Tuning an antibody against a Brachyspira leucine-rich repeat protein

The target is a leucine-rich repeat protein from Brachyspira, or possibly one domain of it. The site lies mostly on loops and mixes charged side chains with exposed hydrophobic ones. The binder is an antibody Fv, numbered sequentially along each chain.

Target sequence: MKLPNNLETIPDSMLESCGSINTITIPASVKKIENSVFFYCKNFENIRFLNGNLQSMTVGKDIFAGCPLKNVYIPKNSSASDEEWRNTLGIKSTVKIIRE

Starting antibody: VH: EVQLVESGGGLVQPGRSLKLSCLASGSTSSIKYMKWIRQAPGKGLEWVASISTSSGSTYYADTVKGRFTISRDNARNTLYLQMTSLRSEDTALYYCAARVLSEDLILKEFWGPGTVVTVSS VL: EIVLTQSPTTMAASPGEKVTLNCLASSSIYAITWYQQKSGASPKLWIYGTSDLASGVPNRFSGSGSGTSYSLAISSMEAEDVATYYCLHVTVYGLFTFGAGTKLELK

The predicted pose of the binder on its target:
């Protein structure tokens, strides 16, 4: 799934669109991800963030609860640590953080 | 389970205002977002507005943008629709609906019975 | 802007017949939601995520599709299935669009 490059907020109504999503790329324009937006996304394994500035984003709670998430891709030049990303995203230690 | 009851509908003249309410009861902490949907007599469903219960973000159909305001009082578990500059085309049964995600990971949606708004001169 | 075109507008089916209702999107989308509305009642969530049945929906119902073409099917029509069915799309911007509905009647 490719989100529009001008999207600023990922709304919690996104769960209406989740059925077949395996991979999503979060454009650099996104500043807010609402609570539980991917909660129903049973096929959702991979997420890629194009914005490496973690502090510029407000990330809701439980956004990956119930997802079979495997990989989180973040920009290589992100100054935030892997642990900062992990804590902000609320992801388990089994999920790989991959700098690219 | 969530129960929804709308109120505030009535007969009004074009150009006037009306405020609809929707009282939510039951397992209201499970509500992810709420919405207003309307249905003109003999016609299909039309989405009007939505609000996130967590972020408070609001969303509007183009047909009502600038005239209608959705809001929620979290303490009272009440959803509102403030309607201004009403037109005959706004005549409809207005439903309140809530999208719910239960602890069992089951996606549900609850609807009220609706409240009738008639805009006529 | 996405427009959903439902076809047919009205359909009649005998008990036991297979029924297929169509929803065509004006451009490619990722998922569709279906609602059932019986006469005089509020709509009910019926199918979400294109193919997932809502709680309490009989297994004779199924949903399918991709891209621009989506459908709701009933493997064997029953009298309780008489209703109007609406498809719905929600954009990534949080905007909701309904189709005009298909009225399913008993023949």
């Amino acid at each position: 799934m490719k989100l529009p490059n001008n999207l600023e907020t990922i709304p919690d109504s996104m769960l209406e669109s989740c059925g077949s999503i395996n991979t999503i790329t979060i454009p650099a324009s996104v500043k807010k991800i609402e609570n539980s937006v991917f909660f129903y996304c049973k096929n959702f394994e991979n997420i890629r963030f194009l914005n490496g500035n973690l502090q510029s984003m407000t990330v809701g709670k439980d956004i990956f609860a119930g997802c079979p998430l495997k990989n989180v891709y973040i920009p290589k030049n992100s100054s935030a640590s892997d642990e900062e990303w992990r804590n902000t995203l609320g992801i388990k230690s089994t999920v790989k953080i991959i700098r690219e | 389970e969530v129960q929804l009851v709308e109120s505030g509908g009535g007969l009004v003249q074009p150009g006037r205002s009306l405020k609809l309410s929707c009282l939510a009861s039951g397992s209201t902490s499970s509500i992810k977002y709420m919405k207003w949907i309307r249905q003109a007599p003999g016609k299909g469903l039309e989405w009007v507005a939505s609000i996130s219960t967590s972020s408070g973000s609001t969303y509007y159909a183009d047909t009502v943008k600038g005239r209608f305001t959705i809001s929620r009082d979290n303490a009272r578990n009440t959803l509102y629709l403030q309607m201004t500059s009403l037109r005959s085309e706004d005549t409809a049964l207005y439903y309140c609906a809530a999208r719910v995600l239960s602890e069992d990971l089951i996606l549900k949606e609850f609807w009220g019975p609706g409240t009738v708004v008639t805009v006529s001169s | 802007e996405i427009v959903l075109t439902q076809s047919p507008t009205t359909m009649a089916a005998s008990p036991g017949e297979k029924v297929t209702l169509n929803c065509l999107a004006s451009s490619s989308i990722y998922a569709i939601t279906w609602y059932q509305q019986k006469s005089g009642a509020s709509p009910k969530l019926w199918i979400y995520g294109t193919s997932d049945l809502a709680s309490g929906v009989p297994n004779r119902f199924s949903g399918s599709g991709s891209g621009t073409s989506y459908s709701l099917a009933i493997s064997s029509m029953e009298a309780e299935d008489v209703a109007t069915y609406y498809c719905l799309h929600v954009t990534v911007y949080g905007l909701f669009t309904f189709g005009a509905g298909t009225k399913l009647e008993l023949k």

The structures and binding effects described here may be plausible, but all are computed, not measured.

In the starting model, the heavy chain meets the target's acidic D12, E16 and E34 and its aromatic F39 and Y40, while the light chain covers the N-terminal stretch. Each mutant is built on and compared with the template, the best design so far. Antibody residues are marked heavy-chain or light-chain, and unmarked residues belong to the target.

The first mutant swaps K to Y at heavy-chain position 32 and L to F at heavy-chain position 101. Predicted binding is essentially unchanged, so the template stays. The tyrosine gives up the lysine's hydrogen bond to S36, while the phenylalanine rests against F39 as the leucine did.

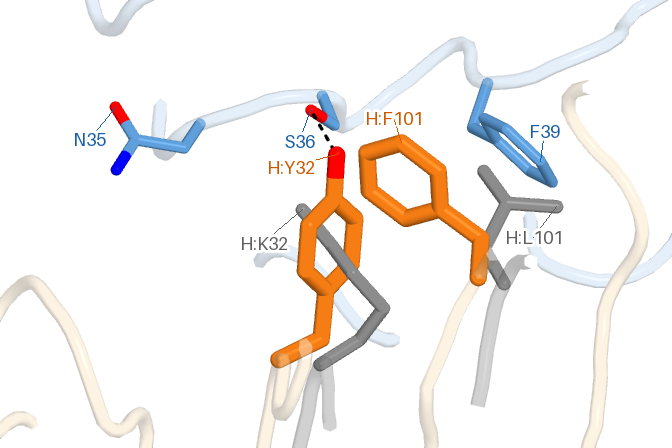
Heavy-chain K to Y at 32 and L to F at 101 near N35, S36 and F39, with old side chains gray, new ones orange and target residues blue. The close-ups each come from a single predicted structure, whose polar contacts are dashed; a bond that most other predictions lack is treated as absent in the text.

Next come K to E at heavy-chain position 32, Y to H at light-chain position 30 and A to D at light-chain position 31. This mutant comes out ahead in the prediction and becomes the template. The histidine keeps contact with M1, reaches I21 and hydrogen-bonds to S20. The aspartate hydrogen-bonds to the G19 backbone, which alanine's side chain cannot do, and heavy-chain K35 gains a salt bridge to E16. Together, these gains may outweigh placing the new glutamate near the like-charged D12.

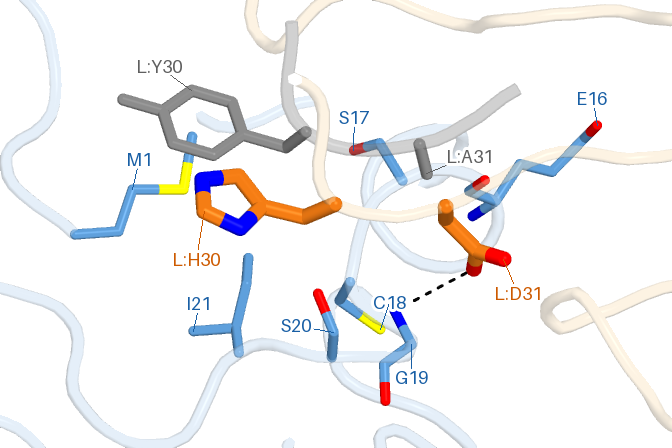
Light-chain Y to H at 30 and A to D at 31, with M1 and E16 through I21.

Swapping D to N at light-chain position 52 and V to K at light-chain position 90 makes predicted affinity fall sharply. Neutral asparagine loses the salt bridge to K42. The lysine gives up the valine's contact with E16 and only grazes S13 and M14, possibly leaving its charge without a partner in this pose.

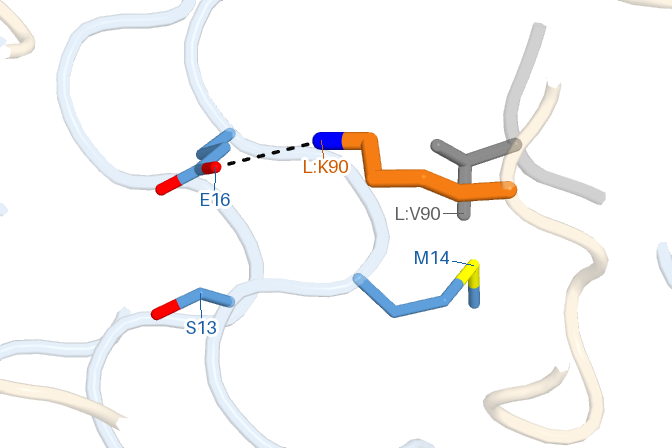
Light-chain V to K at 90, with S13, M14 and E16.

With R to F at heavy-chain position 99 and F to Y at light-chain position 96, the antibody is expected to be a much weaker binder. Phenylalanine lies against L15 and E16 but cannot reproduce the arginine's salt bridge to E16. The tyrosine adds a hydrogen bond to that glutamate, which may be a poor substitute for a positive charge.

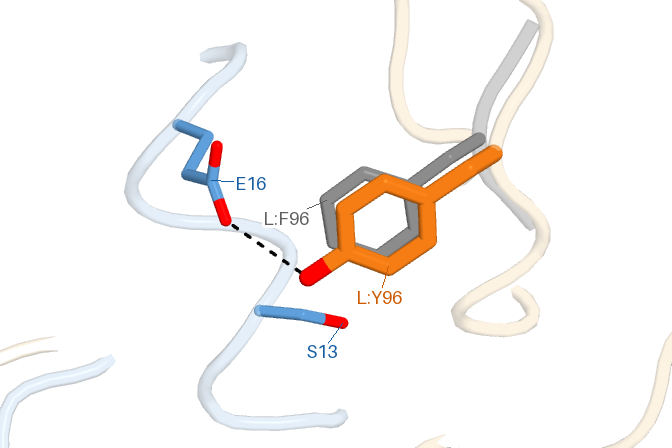
Light-chain F to Y at 96, beside S13 and E16.

Another mutant pairs L to F at heavy-chain position 101 with D to P at light-chain position 31. Predicted binding is greatly reduced. Proline touches the same residues as the aspartate but loses the hydrogen bond to G19. The phenylalanine keeps L15 and F39 and appeared earlier in a neutral mutant, so proline is the likelier cause.

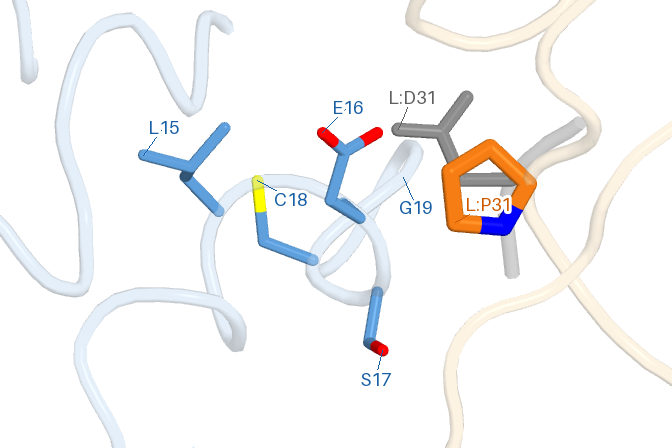
Light-chain D to P at 31, along L15 through G19.

The swaps V to Y at light-chain position 90 and Y to H at light-chain position 93 come out far behind in the prediction. In the template, the valine touches E16, while the tyrosine lies against P4 and L7 and hydrogen-bonds to N6. The mutant cannot be placed reliably on the target, so its contacts offer no explanation.

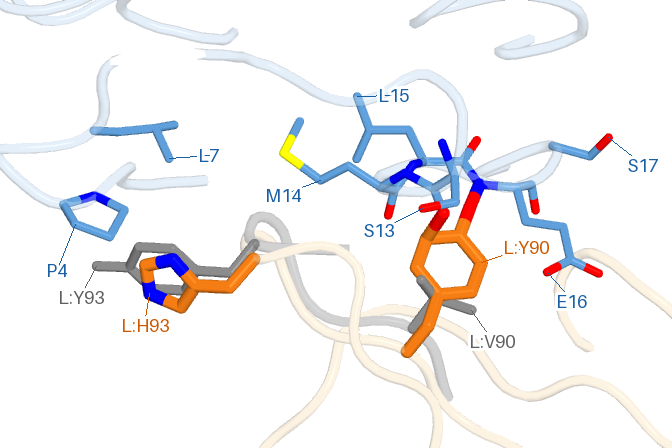
Light-chain V to Y at 90 and Y to H at 93, with P4, L7 and S13 through S17.

Changing L to G at heavy-chain position 105 and H to Y at light-chain position 30 is expected to reduce affinity. Glycine has no side chain to fill the leucine's place against F39, A65 and G66. The tyrosine keeps M1 and I21 but only part of the hydrogen bonding to S20. Either loss could contribute.

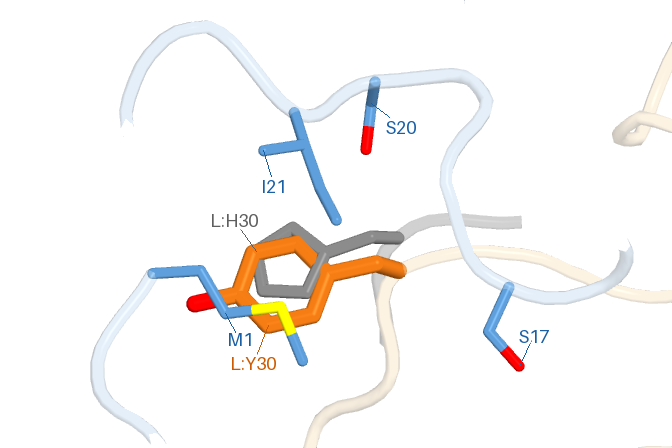
Light-chain H to Y at 30, with M1, S17, S20 and I21.

The next swaps are L to M at heavy-chain position 107 and T to S at light-chain position 91. Predicted affinity rises, and both enter the template. Their own contacts do not explain why: methionine meets L15 and F39 as leucine did, and serine, like threonine, only brushes S17. The benefit may be indirect, since heavy-chain E32 gains a hydrogen bond to S36 and heavy-chain Y33 now reaches L15.

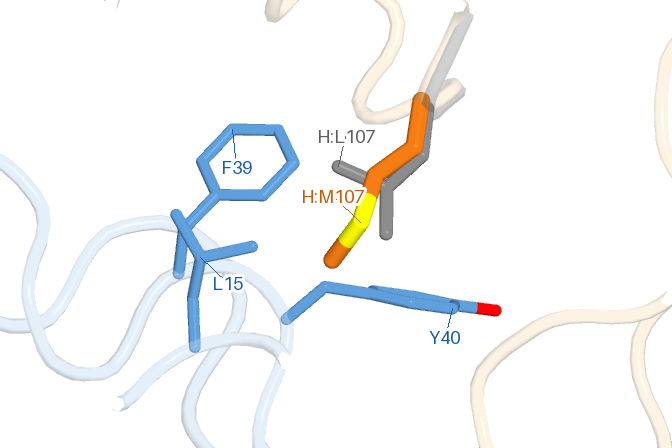
Heavy-chain L to M at 107, near L15, F39 and Y40.

A mutant with Y to K at heavy-chain position 33 and S to T at heavy-chain position 55 is expected to be a far weaker binder. The lysine forms a salt bridge with D12, but the tyrosine's packing against D12, S13 and L15 is gone, along with its hydrogen bond to E16. Threonine preserves the serine's bond to E34, which points suspicion at the missing ring.

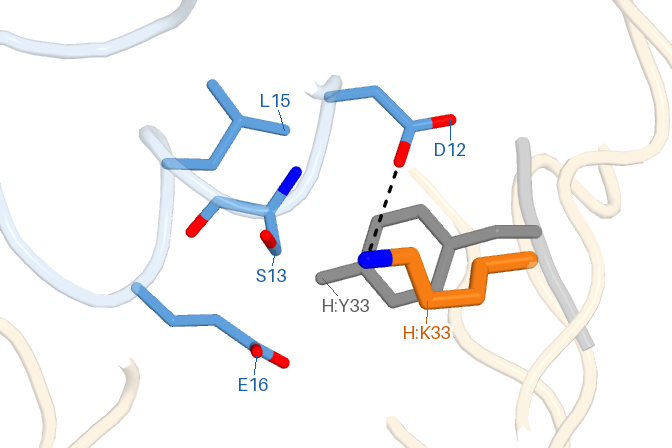
Heavy-chain Y to K at 33, with D12, S13, L15 and E16.

When S to D at heavy-chain position 52 joins Y to S at light-chain position 48, predicted affinity falls steeply. The original serine hydrogen-bonds to D12, and the tyrosine, a framework residue, leans on Y40. The new pose is uncertain, so repulsion from D12 and lost aromatic packing are only possibilities.

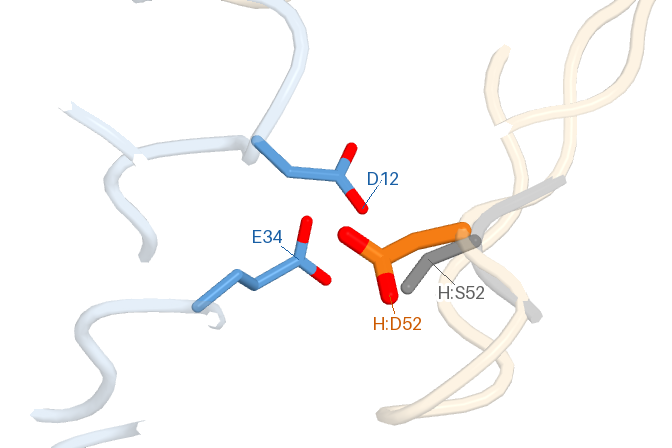
Heavy-chain S to D at 52 near D12 and E34, with the mutant laid onto the template's pose.

Then come S to R at heavy-chain position 52 and Y to F at light-chain position 93. Predicted binding is strongly reduced, again without a dependable pose. Arginine may be too bulky for the serine's spot beside D12, and phenylalanine lacks the hydroxyl that suits hydrogen bonding to N6.

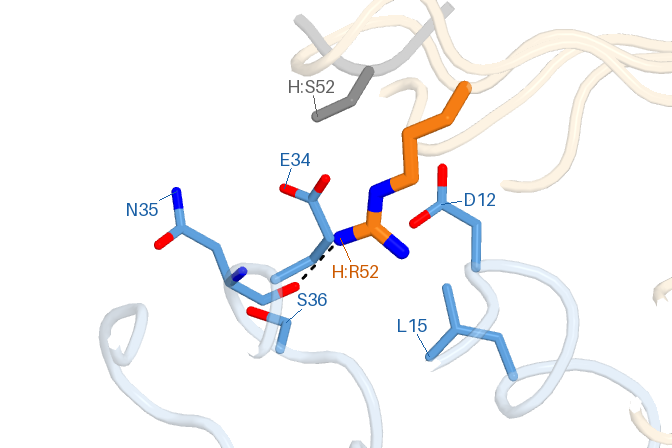
Heavy-chain S to R at 52, with D12, L15 and E34 through S36.

Three heavy-chain swaps, Y to K at position 33, R to F at position 99 and M to I at position 107, together land far behind in the prediction. The lysine takes over the salt bridge to E16, the phenylalanine sits against F39 and Y40, and the isoleucine meets Y40 instead of L15 and F39. Heavy-chain E32 loses its contacts with D12 and S36, suggesting a shifted fit that the replacement salt bridge cannot rescue.

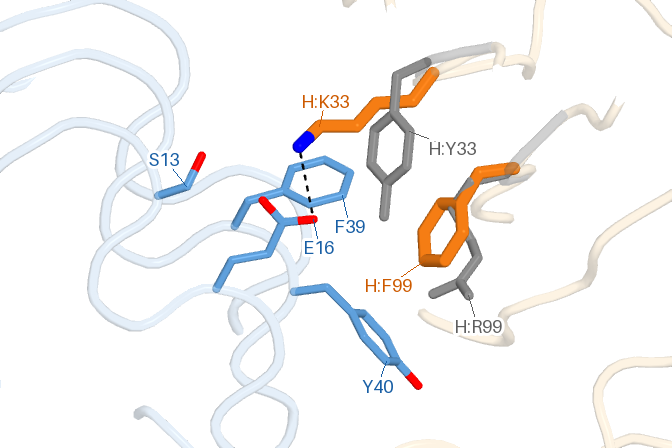
Heavy-chain Y to K at 33 and R to F at 99 near S13, E16, F39 and Y40, with the template laid onto the mutant's pose.

Another mutant combines M to I at heavy-chain position 107 with three light-chain swaps: I to V at position 29, H to Y at position 30 and V to K at position 90. Predicted binding is improved, making this the template. Where valine merely touched E16, the lysine forms a salt bridge, and it also lies along M14. The tyrosine adds L15, the isoleucine keeps F39 and the new valine skims M1. Charge pairing plausibly helps, though no swap is isolated. Three of these swaps appeared in losing mutants, so their effects seem to depend on what accompanies them.

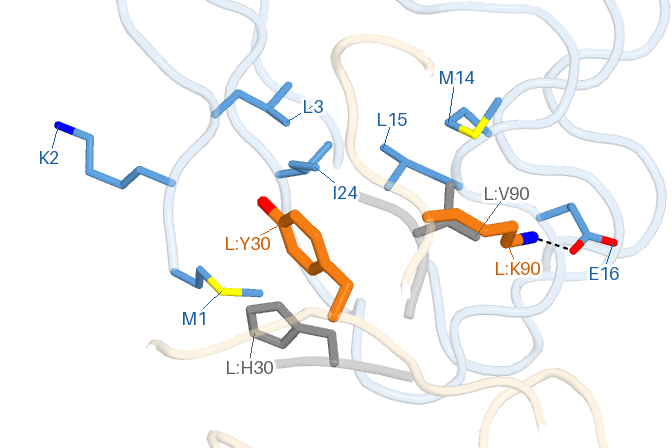
Light-chain H to Y at 30 and V to K at 90, with target residues including M1, M14, L15 and E16.

Swapping L to S at heavy-chain position 105 and F to L at light-chain position 96 is expected to reduce affinity. Of the old leucine's partners, F39, Y40, A65 and G66, the serine keeps only Y40. The new light-chain leucine hardly reaches M14, which the phenylalanine contacted. Both smaller side chains probably leave hydrophobic surface uncovered.

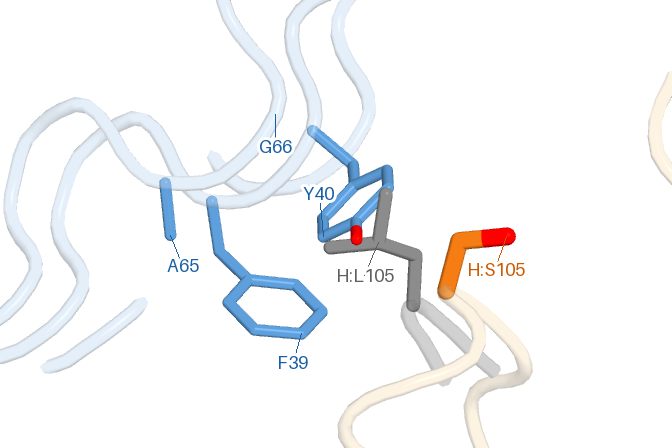
Heavy-chain L to S at 105, with F39, Y40, A65 and G66.

With Y to N at heavy-chain position 59, Y to I at light-chain position 48 and F to W at light-chain position 96, predicted affinity falls a long way. The original rings rest on P11, S17 and M14, respectively, and each replacement makes only glancing contact. Even the larger tryptophan does, suggesting that fit matters more than bulk.

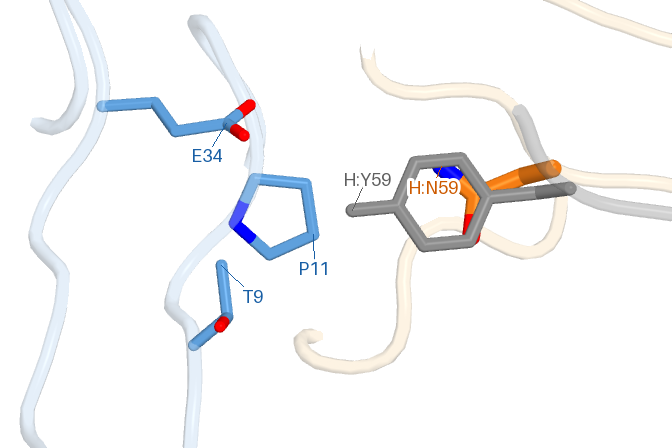
Heavy-chain Y to N at 59, near T9, P11 and E34.

The best design is the template established by the four-swap mutant. Its modelled interface is confident, and it is expected to be a much stronger binder than the starting antibody. It carries heavy-chain E32 and I107 and light-chain V29, D31, K90 and S91, with light-chain Y30 restored.

Final antibody: VH: EVQLVESGGGLVQPGRSLKLSCLASGSTSSIEYMKWIRQAPGKGLEWVASISTSSGSTYYADTVKGRFTISRDNARNTLYLQMTSLRSEDTALYYCAARVLSEDLIIKEFWGPGTVVTVSS VL: EIVLTQSPTTMAASPGEKVTLNCLASSSVYDITWYQQKSGASPKLWIYGTSDLASGVPNRFSGSGSGTSYSLAISSMEAEDVATYYCLHKSVYGLFTFGAGTKLELK

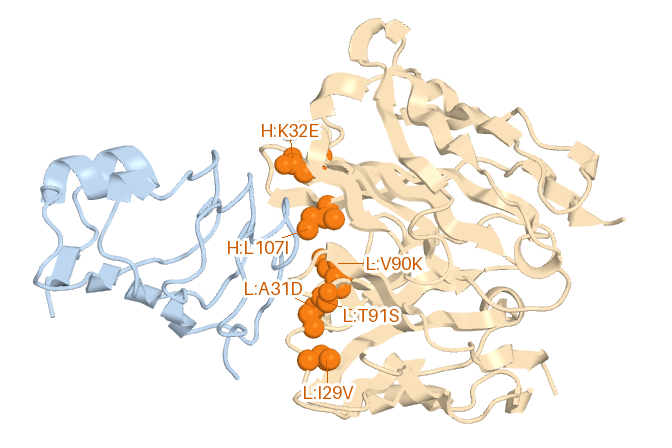
The final complex, with the target pale blue, the antibody pale orange and side chains that differ from the start as orange spheres.

The predictions favor positive charges facing E16, supplied by heavy-chain R99 and, in the final combination, light-chain K90, plus an acid at light-chain position 52 facing K42. They favor hydrophobic side chains at heavy-chain positions 101, 105 and 107 around F39, and small hydrogen-bonding ones at heavy-chain positions 52, 54, 55 and 57 beside D12, E34 and N35. Light-chain Y30, V92 and Y93 cover the target's N-terminal stretch, with light-chain D31 beside C18.

The swaps to avoid, bearing in mind that none was tried alone, are shrinking heavy-chain L105, charging heavy-chain position 52, removing the charge of heavy-chain R99 or light-chain D52, and putting proline at light-chain position 31. The predictions also favor keeping the rings of heavy-chain Y33 and Y59 and light-chain Y48, Y93 and F96, since every mutant that changes one comes out behind.